# Side-chain swaps in a minibinder for a DUF306 protein

The target is a DUF306 domain-containing protein from Psychrobacter.

Target sequence: MKNMTKMMMAATLAVGTFAAGCQTIPNVTAPVTQPVTSDILQTYNWQLVDAKRTNGDKVSQLFFNPAKPLTLRFFKDNSSNRVSFINTCNNMGAEYSVVNGNVQIKNGISTLMACPEPQASFDTATLATVQGKYSLNKNANNTPVLTIKNDSQVAYFKAIAK

Starting binder sequence: GNSGFDILRLDLGGSSKKIYEAVMEANNKGFETYKKRLEEVFKEAELKDLIAIRRVLVVNPDMDKDILKLFDEFIEIKKAEQ

This is the structural model for those sequences.
Amino acid sequence: MKNMTKMMMAATLAVGTFAAGCQTIPNVTAPVTQPVTSDILQTYNWQLVDAKRTNGDKVSQLFFNPAKPLTLRFFKDNSSNRVSFINTCNNMGAEYSVVNGNVQIKNGISTLMACPEPQASFDTATLATVQGKYSLNKNANNTPVLTIKNDSQVAYFKAIAK
Amino acid sequence: GNSGFDILRLDLGGSSKKIYEAVMEANNKGFETYKKRLEEVFKEAELKDLIAIRRVLVVNPDMDKDILKLFDEFIEIKKAEQ
């Protein structure tokens, strides 16, 4: 009885105490949609991790150089909100605004350099990718993920430190 | 279409070439050493070219902020002359 009592107390401790302790761990099972703000966009750089066409095919032009993934940098320049498209061949970017959680990209700018393939296709695919509906979620590890979706494709960007 | 955004494409081989090349030299080799040469180029530049080039330069994360500030100074000077 005394040895069974010790085993019961250990089993009771494991069931009650460890189960309660596990309940203090944040739940990371599902993404949570967050409002898009200029502050959140500007807090991180946004590195492309996946891009898929509506038929499920990868937008392969965006992944020819894994060492230099497409990256978006949102920043303020004087009174203007701007976004730079990083690792493109031409210098490319735009102005942006956030109105009621909706991102609007406008006043795009690009240099007009003759870029060889595959860099020219990367630049073209970048311009197609950044036009769409911007939404912000957190993945299972509570890391911010920016999604840009349009009629042709969806792209996923992870937050990285500036 | 109305689903995309307008993109200004700057031909750096055209009227903007001298300005862009001088800027990139100053950025790569040192703003303080090349500041006076930049000022001479900016004095002769058209306002429209300064505005357009500045818009493309600002998206380059490696651009020297003092060069961007010099653009802003000359853009204001040129606006006042018009």
């Amino acid at each position: 009885m005394k040895n069974m009592t010790k085993m019961m107390m250990a089993a009771t401790l494991a069931v009650g105490t460890f189960a309660a302790g596990c309940q203090t761990i944040p739940n990371v099972t599902a993404p949570v949609t967050q409002p898009v703000t200029s502050d959140i966009l500007q807090t991180y750089n946004w590195q492309l991790v996946d891009a898929k066409r509506t038929n499920g095919d990868k937008v392969s032009q965006l992944f020819f150089n894994p060492a230099k993934p497409l990256t978006l940098r949102f920043f303020k320049d004087n009174s203007s909100n701007r976004v730079s498209f990083i690792n493109t061949c031409n210098n490319m970017g735009a102005e942006y605004s956030v109105v009621n959680g909706n991102v609007q990209i406008k006043n795009g700018i690009s240099t007009l350099m003759a870029c060889p393939e595959p860099q020219a296709s990367f630049d073209t695919a970048t311009l197609a990718t950044v036009q769409g509906k911007y939404s912000l979620n957190k993945n299972a590890n509570n890391t911010p993920v920016l999604t840009i979706k349009n009629d042709s494709q969806v792209a996923y960007f992870k937050a990285i430190a500036k | 279409g109305n689903s995309g955004f307008d993109i200004l494409r700057l031909d750096l081989g055209g009227s903007s070439k001298k300005i862009y090349e001088a800027v990139m030299e100053a950025n790569n080799k040192g703003f303080e050493t090349y500041k006076k040469r930049l000022e001479e180029v900016f004095k002769e530049a058209e306002l429209k070219d300064l505005i357009a080039i500045r818009r493309v330069l600002v998206v380059n994360p490696d651009m020297d902020k003092d060069i961007l500030k010099l653009f802003d100074e000359f853009i204001e000077i040129k606006k006042a002359e018009q």

All structures and binding effects described here are computed predictions rather than experimental measurements.

## Design 1

Swapping p.Leu8Ile and p.Asp72Ser into the starting binder, the first parent, is expected to reduce affinity sharply. On the binder's strand, Ile8 keeps the backbone hydrogen bonds to target Gly108 and Ser110 but loses leucine's contact with target Ile109. In helix 4, Ser72 gives up a hydrogen bond to target Asn78, and the salt bridge from binder Arg54 to target Asp77 also disappears. Either swap could be responsible.

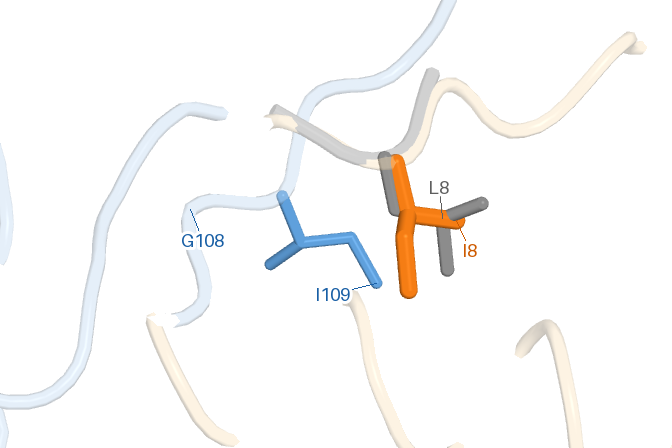
The p.Leu8Ile swap, with the old side chain gray, the new one orange, and target Gly108 and Ile109 blue. The close-ups each come from a single predicted structure, whose polar contacts are dashed; some don't hold up in repeat predictions, and the text doesn't count them.

## Design 2

With p.Gly4Tyr, p.Phe5Leu, p.Asp6Phe and p.Leu57Val, the design ranks about level with the parent, which is retained. In the binder's opening loop, Leu5 still meets target Ile105, Lys106 and Gln131, though no longer Gly108 or Val130. Binder residue 6 bonds to target Gly108 through its backbone, which may explain why a very different side chain is tolerated. The other two positions make little or no contact.

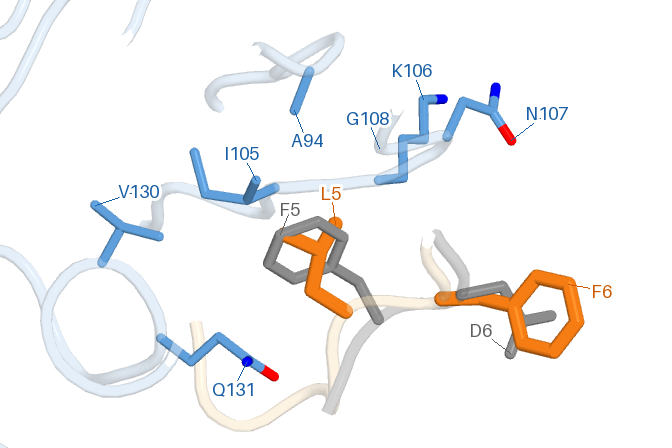
The p.Phe5Leu and p.Asp6Phe swaps beside target Ile105, Lys106, Gly108, Val130 and Gln131.

## Design 3

Combining p.Lys48Glu, p.Ala52Lys, p.Val59Tyr and p.Asn60Asp gives a far better predicted binder. In helix 3, Val59 lies against target Ser84 and Asn91 through Gly93. The larger tyrosine extends to target Phe75, Arg82, Val83, Ala94 and Ile109, adding hydrogen bonds to Arg82 and the Ala94 backbone. Binder Asp60 and Val56 gain backbone hydrogen bonds to target Asn91, while Glu48 and Lys52 of the binder make no lasting contact.

Fuller coverage of this surface plausibly helps, although no swap is tested alone. All four are carried forward in the new parent.

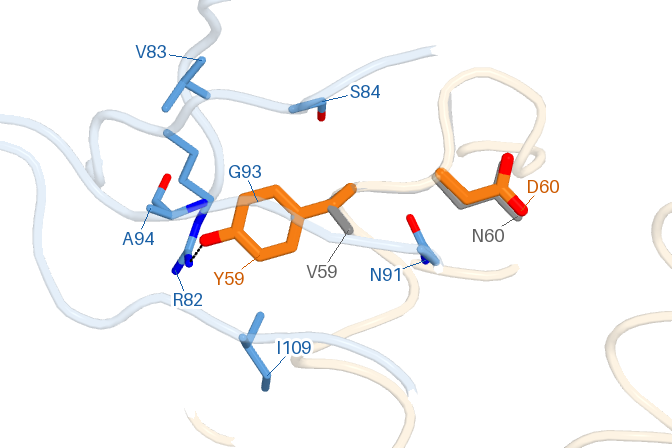
The p.Val59Tyr and p.Asn60Asp swaps among target Arg82, Ser84, Asn91, Ala94 and Ile109.

## Design 4

The pair p.Leu12Gln and p.Val58Phe scores far below the parent. Val58, in binder helix 3, fits against target Phe75, Asp77 and Arg82, whereas phenylalanine engages only Arg82. Binder loop residue 12 loses target Thr111, and the binder shifts on the target. The ring may be too bulky for valine's site, though the polar Gln12 could also contribute.

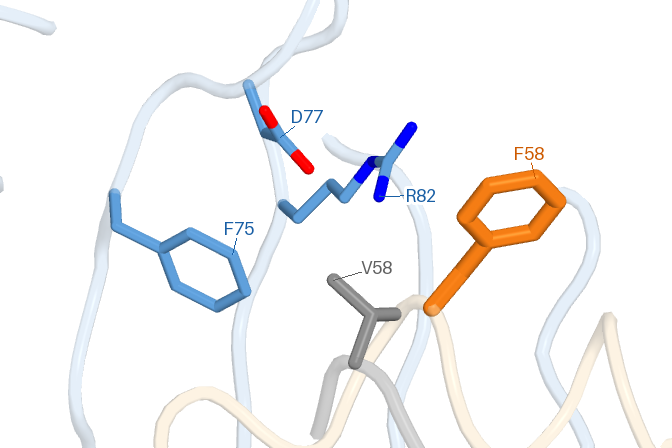
The p.Val58Phe swap beside target Phe75, Asp77 and Arg82.

## Design 5

Introducing p.Leu8Ser and p.Val58Asp is expected to reduce affinity greatly. The small Ser8 no longer reaches target Ile109. Binder Asp58 loses target Phe75 and places a negative charge near target Asp77, whose salt bridge to binder Arg54 breaks. Charge repulsion and lost hydrophobic contact are both likely costs.

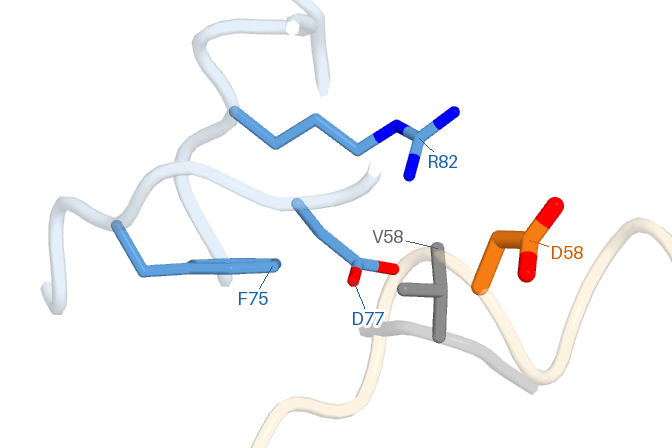
The p.Val58Asp swap near target Phe75, Asp77 and Arg82.

## Design 6

The design carrying p.Leu10Met and p.Asp60Thr ranks lower than the parent. On the binder strand, Met10 preserves leucine's contact with target Ile109 and its backbone pairing with target Ser110 and Leu112. Binder Thr60 bonds to target Asn91 through its side chain in place of its backbone. The local changes are modest, so the accompanying loss of the salt bridge from binder Arg54 may matter more.

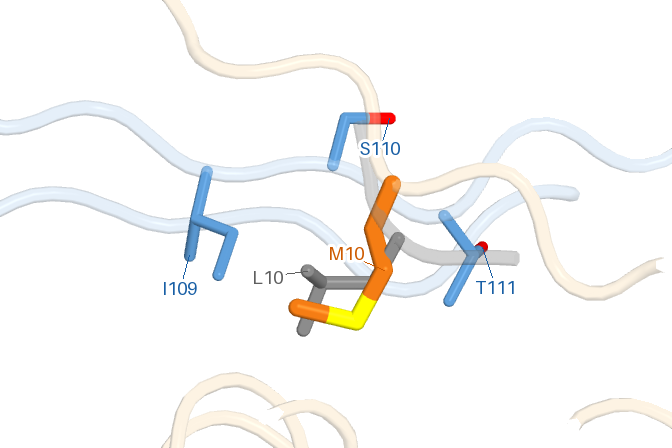
The p.Leu10Met swap alongside target Ile109, Ser110 and Thr111.

## Design 7

Together, p.Leu10Phe and p.Arg54Leu make a much poorer predicted binder. Uncharged Leu54 in helix 3 cannot form the salt bridge to target Asp77. Binder Phe10 keeps leucine's contacts, but its neighbors Leu8 and Arg9 lose their packing against target Ile109 and Leu112, respectively. The missing charge pair and a less snug strand may both contribute.

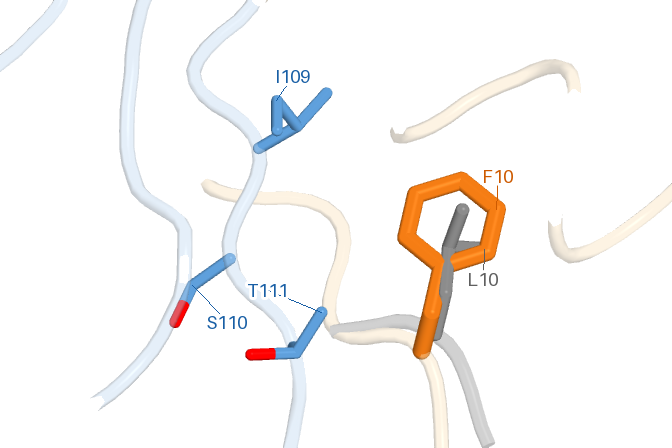
The p.Leu10Phe swap alongside target Ile109, Ser110 and Thr111.

## Design 8

The swaps p.Leu8Tyr, p.Val56Leu, p.Tyr59Leu and p.Pro61Trp leave predicted affinity about unchanged and are not kept. Binder Tyr8 and Leu56 both maintain contact with target Ile109, while loop residue 61 trades target Ile86 for Arg73. Binder Leu59 retains only target Ser84, Met92 and Gly93. The contacts do not explain why this shrinkage costs so little; the other swaps may compensate, or tyrosine may supply only part of the gain in design 3.

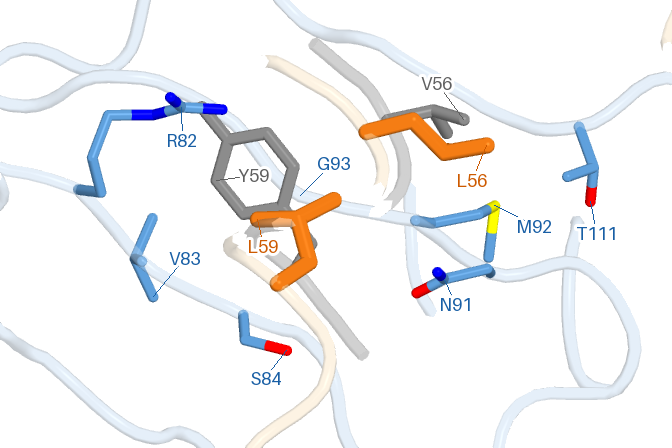
The p.Tyr59Leu and p.Val56Leu swaps among target Arg82, Ser84, Asn91, Met92, Gly93 and Thr111.

## Design 9

With p.Asp6Tyr, p.Arg54Tyr, p.Val58Ile and p.Asp72Glu, the design ranks far lower. Binder Tyr6 keeps its backbone bond to target Gly108, and position 72 loses only a marginal contact. Helix 3 is the likelier source of the drop: Tyr54 forfeits the salt bridge, and Ile58, although only a methylene larger than valine, loses target Phe75 and Asp77.

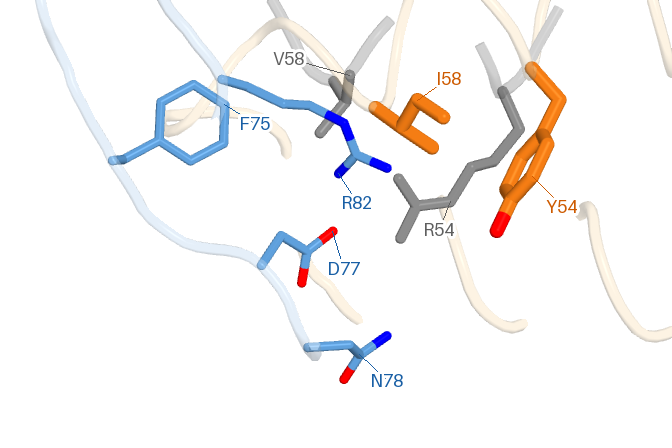
The p.Val58Ile and p.Arg54Tyr swaps near target Phe75, Asp77, Asn78 and Arg82.

## Design 10

The set p.Ile7Leu, p.Arg9Leu, p.Arg55Tyr and p.Val56Tyr scores below the parent. Both new strand leucines keep the existing contacts, and binder Tyr55 gains a hydrogen bond to target Glu95. However, binder Tyr56 loses valine's contacts with target Ser110 and Thr111, and binder Leu10 loses its backbone pairing with target Leu112. The added bulk on helix 3 may disturb the strand's fit.

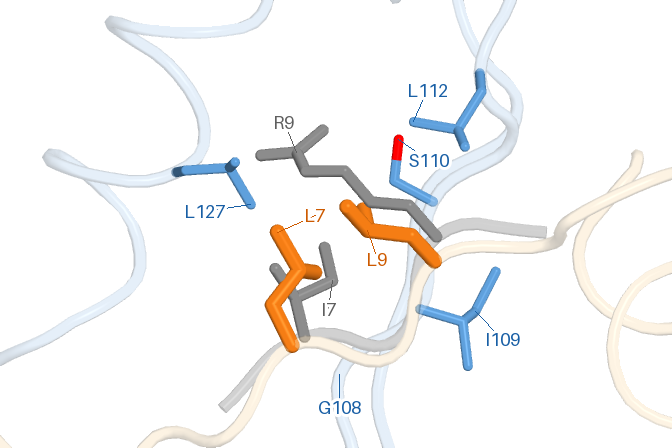
The p.Ile7Leu and p.Arg9Leu swaps beside target Gly108 through Ser110, Leu112 and Leu127.

## Design 11

Applying p.Gly4Lys, p.Ile7Arg, p.Leu8Met and p.Asp11Gly yields a comparable predicted binder, so the parent stays. The strand nevertheless slips in register: binder Met8 pairs with target Ser110 and Leu112, taking over the role of binder Leu10, and still touches target Ile109. Binder residue 7 leaves target Leu127 for Leu112, while positions 4 and 11 remain peripheral. Backbone pairing can apparently accommodate another alignment.

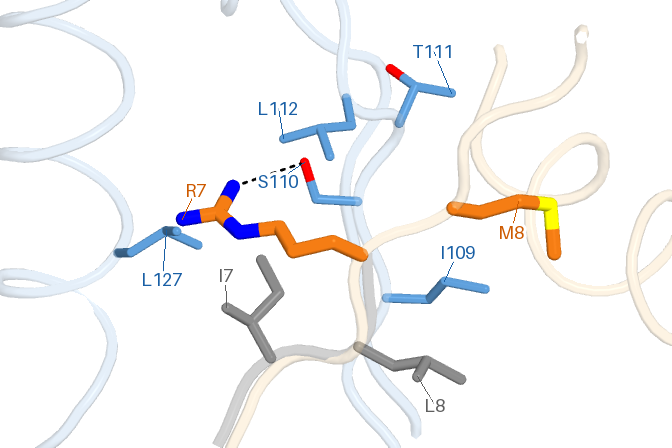
The p.Ile7Arg and p.Leu8Met swaps, with the old binder overlaid on the new pose, near target Ile109 through Leu112 and Leu127.

## Design 12

The design with p.Arg9Gly, p.Asp11Glu, p.Ser16Leu and p.Tyr59Phe scores about even with the parent and is not adopted. Binder Phe59 covers the same surface as tyrosine without the hydrogen bonds to target Arg82 and Ala94, suggesting that the hydroxyl is dispensable. Binder Gly9 gives up most of the contact with target Leu112, and positions 11 and 16 have little or none to lose.

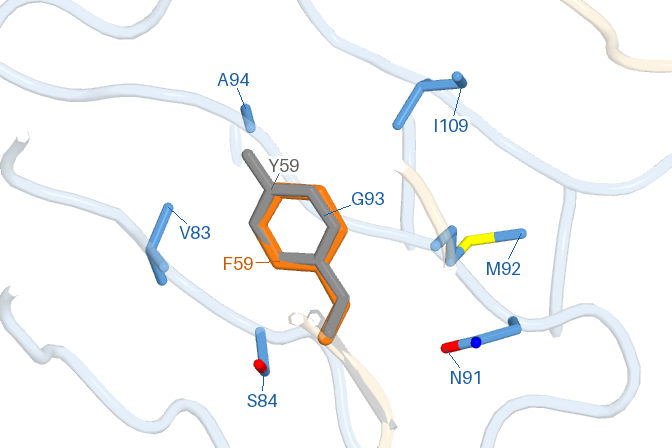
The p.Tyr59Phe swap among target Val83, Ser84, Met92, Gly93, Ala94 and Ile109.

## Design 13

Pairing p.Ser16Leu with p.Leu57Met is expected to enhance affinity. Position 16, in binder helix 1, has no stable target contact before or after, and position 57 in helix 3 only grazes target Asn91 with either side chain. The contacts do not account for the gain. Both swaps pass into the new parent.

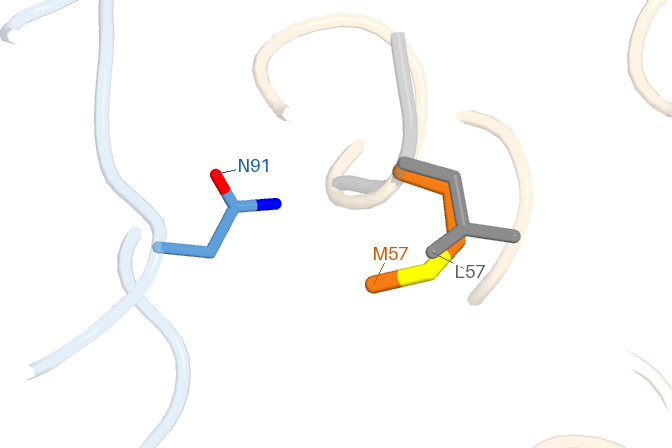
The p.Leu57Met swap near target Asn91.

## Design 14

The combination p.Gly1Thr, p.Leu8Asn, p.Leu10Val and p.Val56Asn ranks far below this parent. Binder Asn8 loses target Ile109, although binder Val10 picks it up. Binder Asn56 adds hydrogen bonds to target Asn91 but leaves Ser110 and Thr111, and the salt bridge from binder Arg54 is lost. The new polar bonds seem unable to make up for these losses.

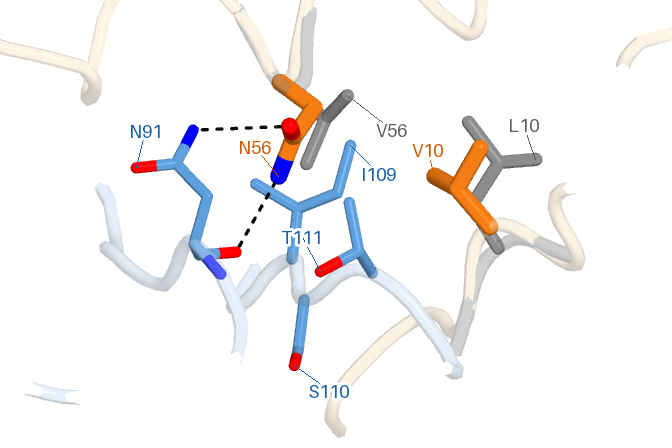
The p.Val56Asn and p.Leu10Val swaps beside target Asn91 and Ile109 through Thr111.

## Design 15

With p.Leu8Met and p.Arg9Ile, expected affinity is essentially the same, and the parent is kept. Binder Met8 preserves the backbone pairing and the contact with target Ile109, while Ile9 rests against target Leu112 as arginine does. Position 9 therefore appears not to need a charge.

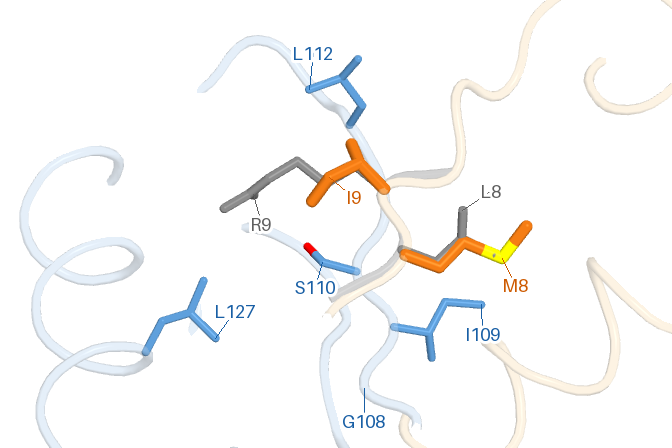
The p.Leu8Met and p.Arg9Ile swaps alongside target Gly108 through Ser110 and Leu112.

## Design 16

Finally, p.Ile7Val, p.Arg55Lys, p.Val58Ser and p.Asp60Phe produce a far poorer predicted binder. The shorter Val7 loses target Ser110 and Leu127, and Lys55 drops a hydrogen bond to the target Asn107 backbone. Binder Ser58 bonds to target Arg82 but leaves Phe75 and Asp77, while binder Phe60 touches target Asn91 without a hydrogen bond. The salt bridge from binder Arg54 also goes, so no single cause can be assigned.

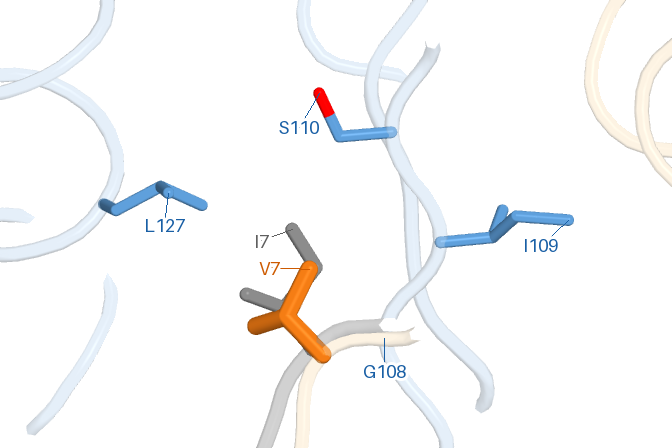
The p.Ile7Val swap beside target Gly108, Ile109, Ser110 and Leu127.

## What the predictions favor

The best design overall is design 13, which ranks far above the start and has a confidently predicted interface. It carries p.Ser16Leu, p.Lys48Glu, p.Ala52Lys, p.Leu57Met, p.Val59Tyr and p.Asn60Asp.

Final binder sequence: GNSGFDILRLDLGGSLKKIYEAVMEANNKGFETYKKRLEEVFKEAELEDLIKIRRVMVYDPDMDKDILKLFDEFIEIKKAEQ

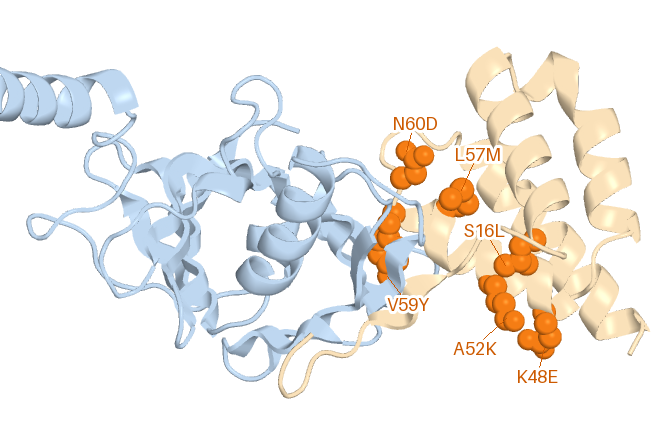
The final complex, with the target pale blue, the binder pale orange, and side chains that differ from the start as orange spheres.

The predictions favor a binder whose residues 6, 8 and 10 pair through the backbone with target Gly108, Ser110 and Leu112. Position 8 does best with a side chain that reaches target Ile109, as leucine, methionine and tyrosine do. Designs with isoleucine, serine or asparagine there all rank far lower, whereas position 9 is permissive.

On helix 3, the favored arrangement is a positive Arg54 opposite target Asp77, valine or leucine at 56 against target Ile109 and Thr111, and a compact Val58 beside target Phe75. An aromatic ring at binder position 59 gives the broadest coverage around target Ser84 and Gly93, although leucine is tolerated in one combination. Binder Asp60 adds a backbone bond to target Asn91.

Because the swaps come in groups, these preferences are inferences. The most consistent warnings from the predictions are to avoid breaking the salt bridge from binder Arg54, replacing binder Val58 with a larger, polar or acidic residue, or leaving position 8 out of contact with target Ile109.